Mutating a nanobody against a DUF1653 domain-containing protein

The target is a DUF1653 domain-containing protein: MRKFEIGKTYRTGSYVFEVLKRTNKTVRVIQIQHEGRSNERRYDERTCKIQDWGDREVFFAKDVTFEA

The starting nanobody, numbered sequentially along its chain, is: QVQLQESGGGLVQAGGSLRLSCAASGRTDSVYAMGWFRQAPGKEREFVAAVETINGIAYNADSVKGRFTISRDNAKNTVSLQMNSLKPEDTAVYYCAALEREPSGTIKINYWGQGTQVTVSS

Predicted complex (target, then binder):
């Protein structure tokens, strides 16, 4: 079972989110823009519900999925 | 291209039931799952339920577990959401969604319907 880990980043397409905190049911995440560049910025901190999809956790943001 | 058409929304009293349907057409062979999201006024769109197209495995958000049942009917490209014990908090626009698995293994929501209004009065 793959679970979201605090301090790790997760990506779908150009979207990158870092997990800041978690509970059994939610993750607190922040979006990273321009990852790894001198103009990297972190914004749009939000709480997302964790969905249990059998062999991995999932959350939905920006109308896309992020998988653990 | 996948086209999604919702139906079955409406006005219902608390405690009542509705059944939403969504028909998918077009090039559906890459669709991994179909599902429902909803958006209440002033809130972000949230996941409600999804069902995998091949294995039939269903997933439900905690807020609707035990009250809503997602299913595929015999047409394979149609998904339904049976909504029982409706509450005013379920009032929202309900969107059908088609999810595709990309070659990387990532699941992406690639198609949305136009939405159908569900209003639950107290």
């Amino acid at each position: 079972m793959r679970k979201f880990e605090i301090g790790k980043t997760y990506r779908t397409g150009s979207y990158v989110f870092e997990v800041l905190k978690r509970t059994n049911k939610t993750v607190r995440v922040i979006q990273i823009q321009h990852e790894g560049r001198s103009n990297e910025r972190r914004y749009d901190e939000r709480t997302c519900k964790i969905q249990d999809w059998g062999d991995r956790e999932v959350f939905f943001a920006k109308d896309v999925t992020f998988e653990a | 291209q996948v086209q999604l058409q919702e139906s079955g929304g409406g006005l219902v009293q608390a405690g009542g039931s509705l059944r939403l349907s969504c028909a998918a057409s077009g090039r559906t062979d890459s669709v991994y799952a179909m599902g429902w999201f909803r958006q209440a006024p002033g809130k972000e769109r949230e996941f409600v339920a999804a069902v995998e197209t091949i294995n039939g495995i269903a997933y439900n958000a905690d807020s609707v577990k035990g009250r809503f049942t997602i299913s595929r009917d015999n047409a394979k490209n149609t998904v339904s959401l049976q909504m029982n014990s409706l509450k005013p908090e379920d009032t929202a626009v309900y969107y059908c969604a088609a999810l595709e698995r990309e070659p990387s293994g990532t699941i992406k929501i690639n198609y949305w319907g136009q939405g159908t209004q569900v209003t639950v009065s107290s």

All structures and binding outcomes here are computed predictions, not measurements.

With Y59T+L99Q in place, predicted binding is far weaker than for the starting nanobody, which remains the working design. Binder Tyr59 in CDR2 and Leu99 in CDR3 both rest against target Trp53. Polar replacements may cover that indole ring poorly, but the mutant cannot be placed reliably, and neither mutation can be blamed alone.

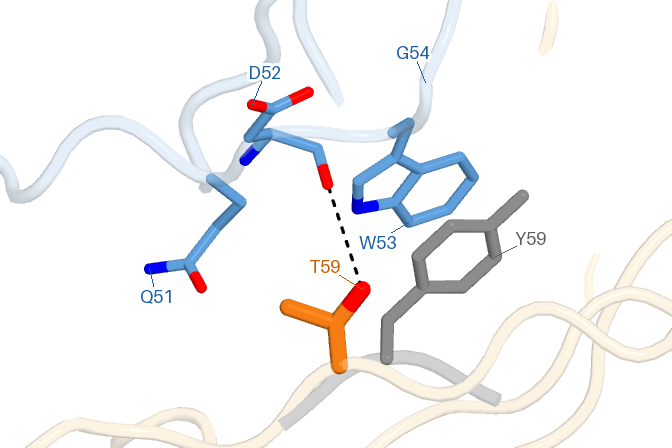
Y59T near target Gln51, Asp52 and Trp53, with the old side chain gray, the new one orange and target residues blue. Only one of the repeated predictions is pictured each time, with dashes for its possible hydrogen bonds; some don't hold up in repeat predictions, and the text doesn't count them.

Modelled binding after Y32R+I109Y is worse than that of the working design. Binder Tyr32 in CDR1 grazes target Trp53 and Arg56, while Ile109 in CDR3 sits against target Phe60 and Asp63. Arginine might repel Arg56, and tyrosine might crowd its neighbors, though no dependable structure confirms either idea.

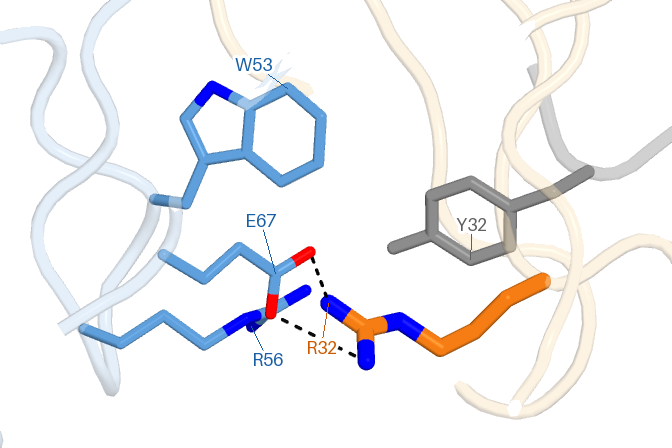
Y32R with target Trp53, Arg56 and Glu67.

Mutant Y59V shows a loss in predicted affinity. Its placement is uncertain, but this single mutation shows that binder Tyr59 matters. A short, branched valine probably cannot replace the broad surface that tyrosine offers target Trp53.

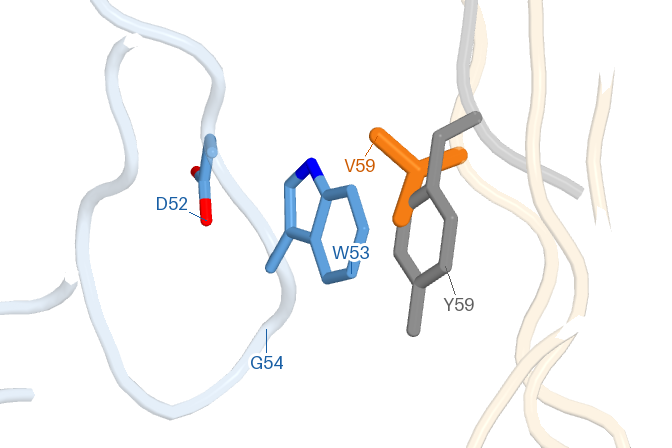
Y59V with target Asp52, Trp53 and Gly54.

With I107L in place, binding is predicted to be stronger, and this mutant becomes the working design. In CDR3, Ile107 contacts target Thr65 and makes a backbone hydrogen bond to it. Leucine lacks that bond here but reaches target Trp53 and Glu67 as well as Thr65. Moving the branch point one carbon outward seems to let the same hydrophobic bulk fit more of the surface.

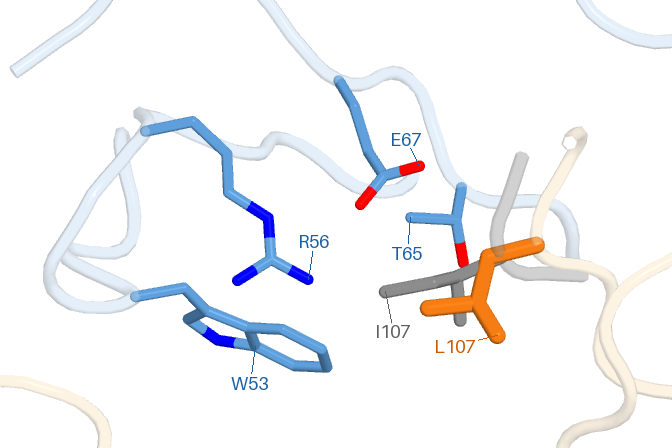
I107L with target Trp53, Thr65 and Glu67.

Computed binding after A50Y+L107H is far worse than that of the working design. Binder Ala50 in CDR2 and Leu107 both touch target Trp53. Tyrosine may be too large for the alanine's space, and histidine too polar for the leucine's, but the mutant yields no trustworthy complex to inspect.

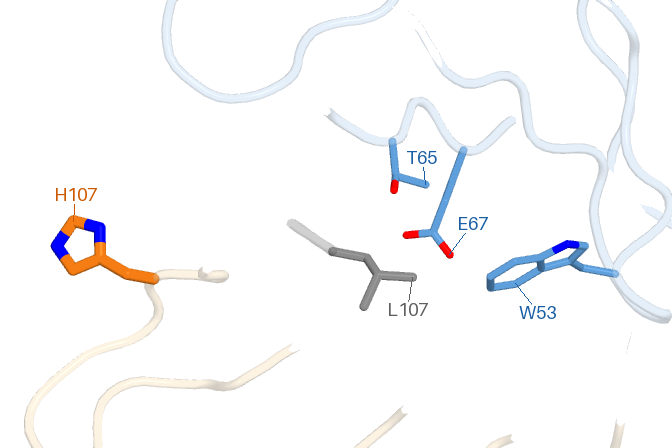
L107H laid onto the earlier design's pose, with target Trp53, Thr65 and Glu67.

Mutant R101H+L107H loses predicted affinity. Arg101 in CDR3 forms a salt bridge with target Glu67, although it also lies near the like charge of target Arg56; histidine keeps no lasting contact. Binder His107 meets target Gly13 instead of Trp53, Thr65 and Glu67, and binder Thr106 leaves target Thr12. Either the lost bridge or the lost leucine contacts could be responsible.

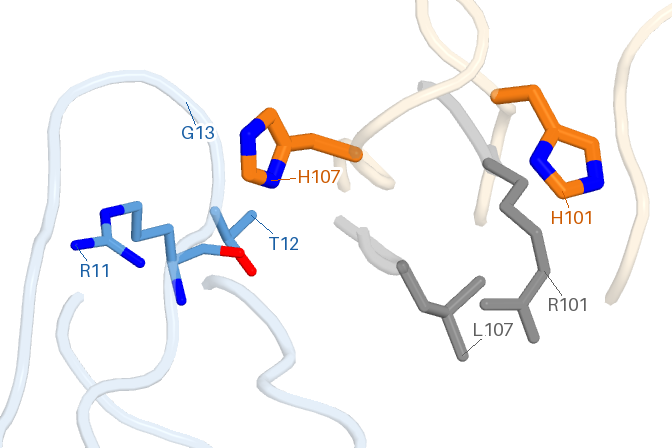
R101H+L107H with target Arg11, Thr12 and Gly13, the old binder laid onto the new pose.

With E100S+T106N in place, modelled binding is stronger, and both CDR3 mutations join the working design. Binder position 100 has no stable contact before or after. Asn106 keeps threonine's contact with target Thr12 and adds hydrogen bonds to it and to the backbone of target Thr65, as suits an amide that can both donate and accept.

The nanobody also shifts, so that its Leu107 and Ile109 form backbone-to-backbone hydrogen bonds with target Thr65 and Asp63. Binder Arg101 moves away from target Arg56, binder Glu44 loses its salt bridge with target Arg46, and binder Ala50 leaves target Trp53. Pairing along the target's strand plausibly outweighs the losses, though neither mutation earns sole credit.

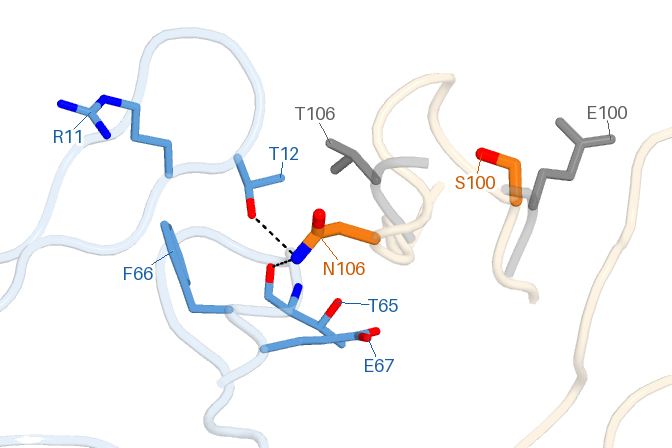
E100S+T106N with target Thr12, Thr65 and Glu67.

Predicted binding after L99M is on par with that of the working design, so leucine stays. Both side chains only brush target Phe60. Binder Asn106 trades its bond to the target Thr65 backbone for contact with target Glu67. In the framework, Trp112 meets target Asp63 while Asp62 loses its salt bridge with target Lys25. These exchanges appear to balance.

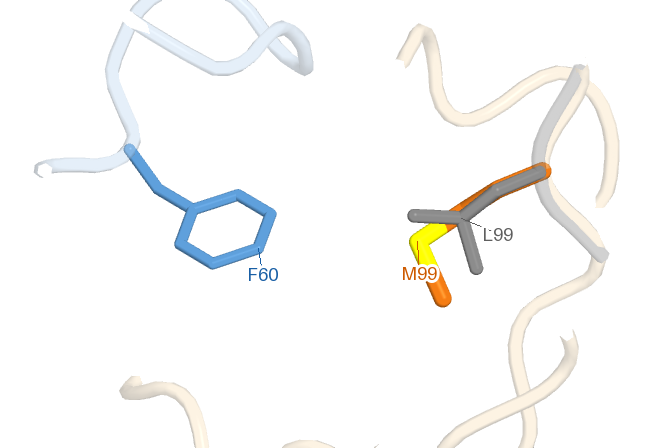
L99M with target Phe60.

Mutant Y59M+I109V shows a large loss in computed affinity. Binder Met59 still touches target Trp53. Binder Val109 keeps the backbone bond to target Asp63 but no longer nestles against it or Phe60. Binder Leu107 loses its close fit with target Thr65, and the Asp62 bridge again gives way as Trp112 gains contact. Losing the aromatic ring, shortening the isoleucine, or both may explain the drop.

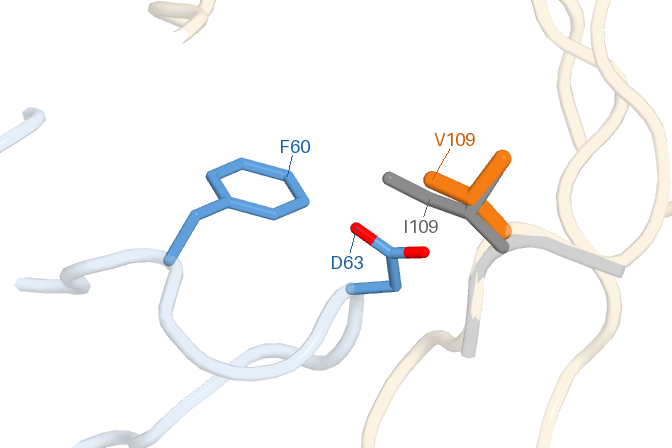
I109V with target Phe60 and Asp63.

With L107T in place, expected binding is far weaker than for the working design. Threonine leaves target Trp53 and Thr65 and hydrogen bonds to the backbone of target Gly13. The nanobody shifts, and its Asn106 loses its bonds to target Thr12 and Thr65. New contacts, including a salt bridge from binder Glu52 to target Arg56, do not compensate. Leucine apparently anchors this stretch of CDR3 in a way that a small polar residue cannot.

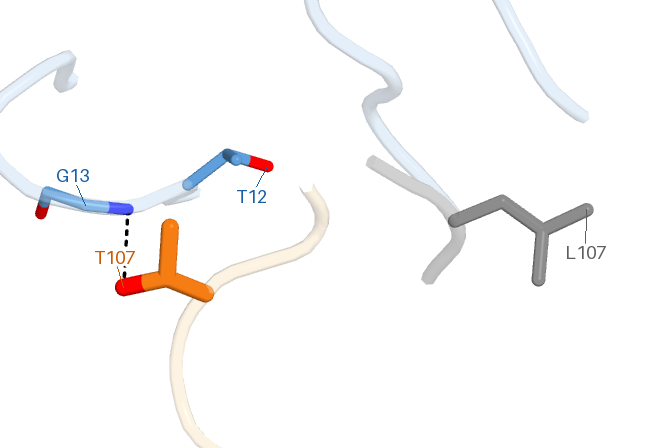
L107T with target Thr12 and Gly13, the old binder laid onto the new pose.

Modelled binding after L99A+L107V is far worse than that of the working design, with no reliable placement. Both mutations shorten hydrophobic side chains. Binder Leu99 only skims target Phe60, whereas Leu107 engages target Trp53 and Thr65, so valine is the likelier, though unproven, cause.

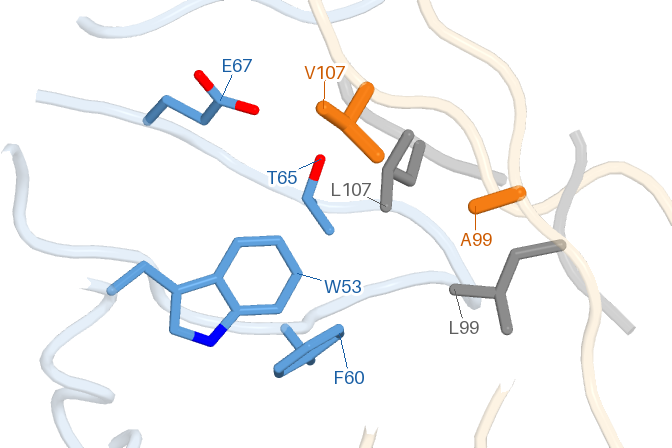
L99A+L107V with target Trp53, Phe60 and Thr65.

Mutant I109V+N110D shows essentially no change in predicted affinity and is not kept. Valine again retains only the backbone bond to target Asp63, and CDR3 position 110 has no persistent contact with either side chain. The framework again swaps its Asp62 bridge for the Trp112 contact. This tolerance points to Y59M as the main problem in Y59M+I109V, unless N110D masks a cost here.

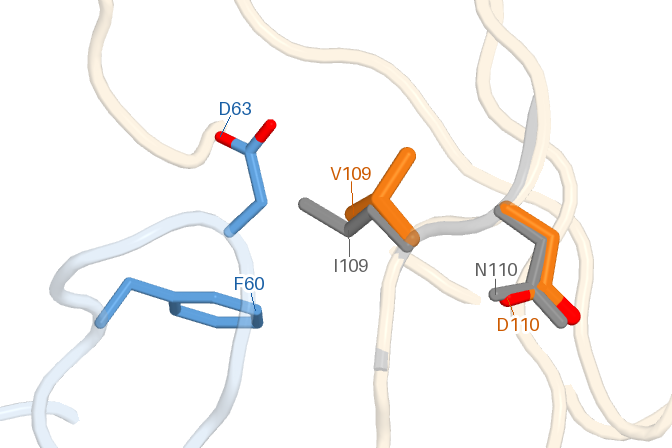
I109V+N110D with target Phe60 and Asp63.

With T53W+E102L in place, computed binding is stronger, and this mutant becomes the working design. Binder position 53 in CDR2 makes no consistent contact as threonine or tryptophan. In CDR3, Leu102 lightly touches target Thr12 where glutamate had no stable partner, and binder Asp62 loses its bridge to target Lys25. These contacts do not explain the gain.

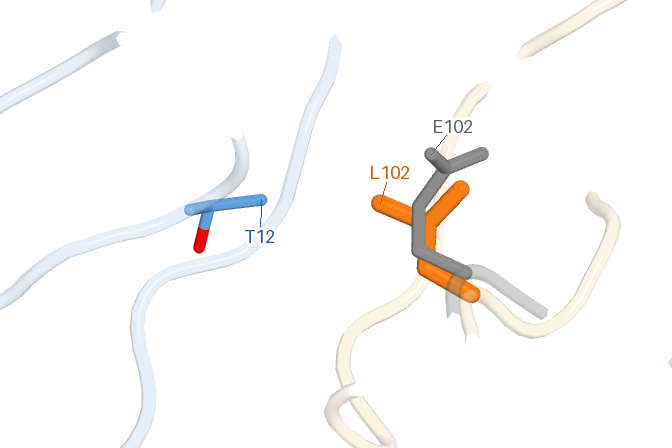
E102L with target Thr12.

Predicted binding after L107I+I109P is far worse than that of the working design, and the complex is too uncertain to read. L107I reverses an earlier gain. Proline has no amide hydrogen and restricts the backbone, so it may disrupt the pairing of binder position 109 with target Asp63.

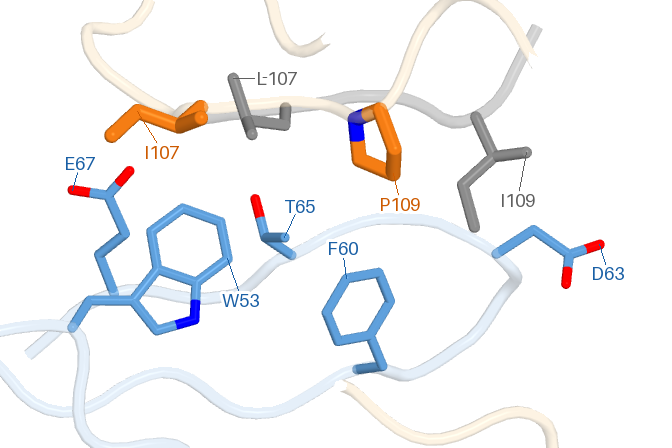
L107I+I109P with target Trp53, Phe60, Asp63 and Thr65.

Mutant K108N+I109K shows a large loss in modelled affinity. In CDR3, Lys108 lies against target Val64, whereas asparagine only grazes Val64 and Thr12. Binder Lys109 loses the isoleucine's hold on target Phe60 and Asp63, perhaps because a charge suits the aromatic surface poorly. The nanobody shifts and gains salt bridges to target Arg46 and Arg56, but its Asn106 leaves target Thr12 and its Leu107 leaves target Trp53.

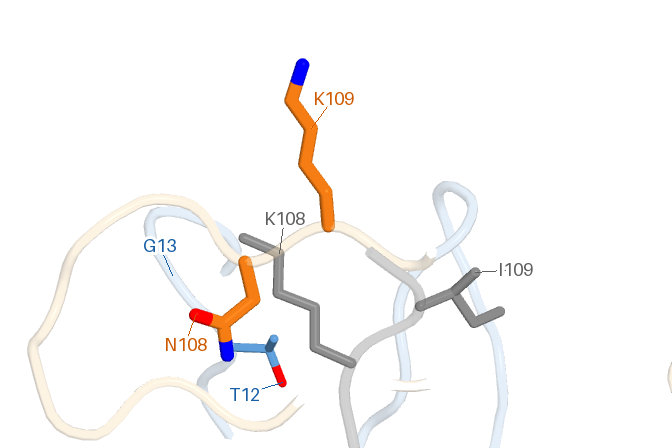
K108N+I109K with target Thr12 and Gly13, the old binder laid onto the new pose.

With Y59M+L107Q in place, predicted binding is far weaker than for the working design. Binder Met59 stays on target Trp53, but Gln107 abandons target Trp53 and Thr65 for Gly13, as histidine and threonine do. In the shifted complex, binder Asn106 and Lys108 lose target Thr12 and Val64. A polar residue at 107 again seems to dislodge the loop, although Y59M may contribute.

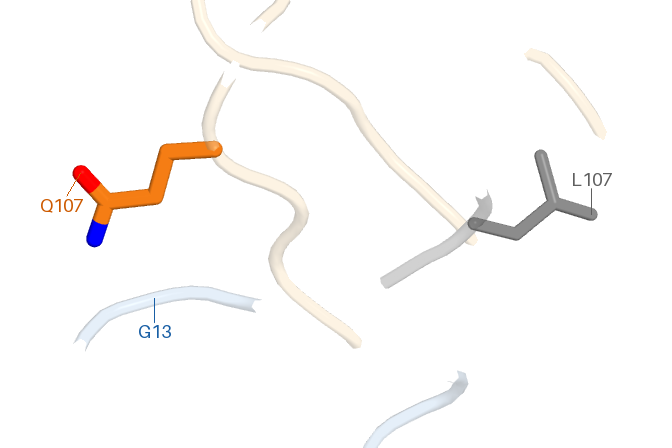
L107Q with target Gly13, the old binder laid onto the new pose.

The best design carries T53W+E100S+E102L+T106N+I107L and is predicted to bind far better than the starting nanobody, with a confidently modelled interface: QVQLQESGGGLVQAGGSLRLSCAASGRTDSVYAMGWFRQAPGKEREFVAAVEWINGIAYNADSVKGRFTISRDNAKNTVSLQMNSLKPEDTAVYYCAALSRLPSGNLKINYWGQGTQVTVSS

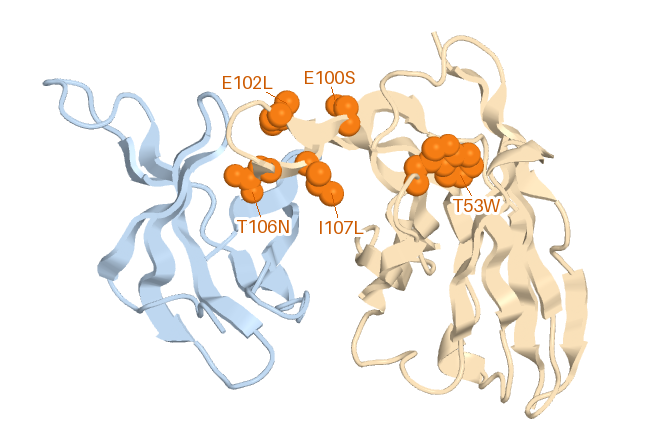
The final complex, with the target pale blue, the binder pale orange and side chains that differ from the start as orange spheres.

The predictions favor a CDR3 that pairs its backbone with target Asp63 and Thr65. Binder position 107 does best with leucine, which spans target Trp53 and Thr65. Asparagine at 106, introduced together with Ser100, supplies hydrogen bonds to target Thr12, Thr65 and the Glu67 backbone. Binder Lys108 covers target Val64, and Ile109 covers target Phe60 and Asp63, with valine tolerated in one combination. Binder Trp53 and Leu102 are favored as a pair, for unclear reasons.

Outside CDR3, the favored design meets aromatic residues with aromatic residues: binder Tyr59 against target Trp53, binder Phe37 against target Phe60, and binder Phe47 against both. Binder Glu46 adds a salt bridge to target Lys49. Of these, only Tyr59 is tested by mutation.

The predictions disfavor replacing binder Tyr59 with a nonaromatic residue or making position 107 shorter or polar. Tyrosine, proline and lysine at 109 also fare poorly, though each appears only alongside another mutation. New salt bridges elsewhere do not make up for pulling CDR3 off the target's strand.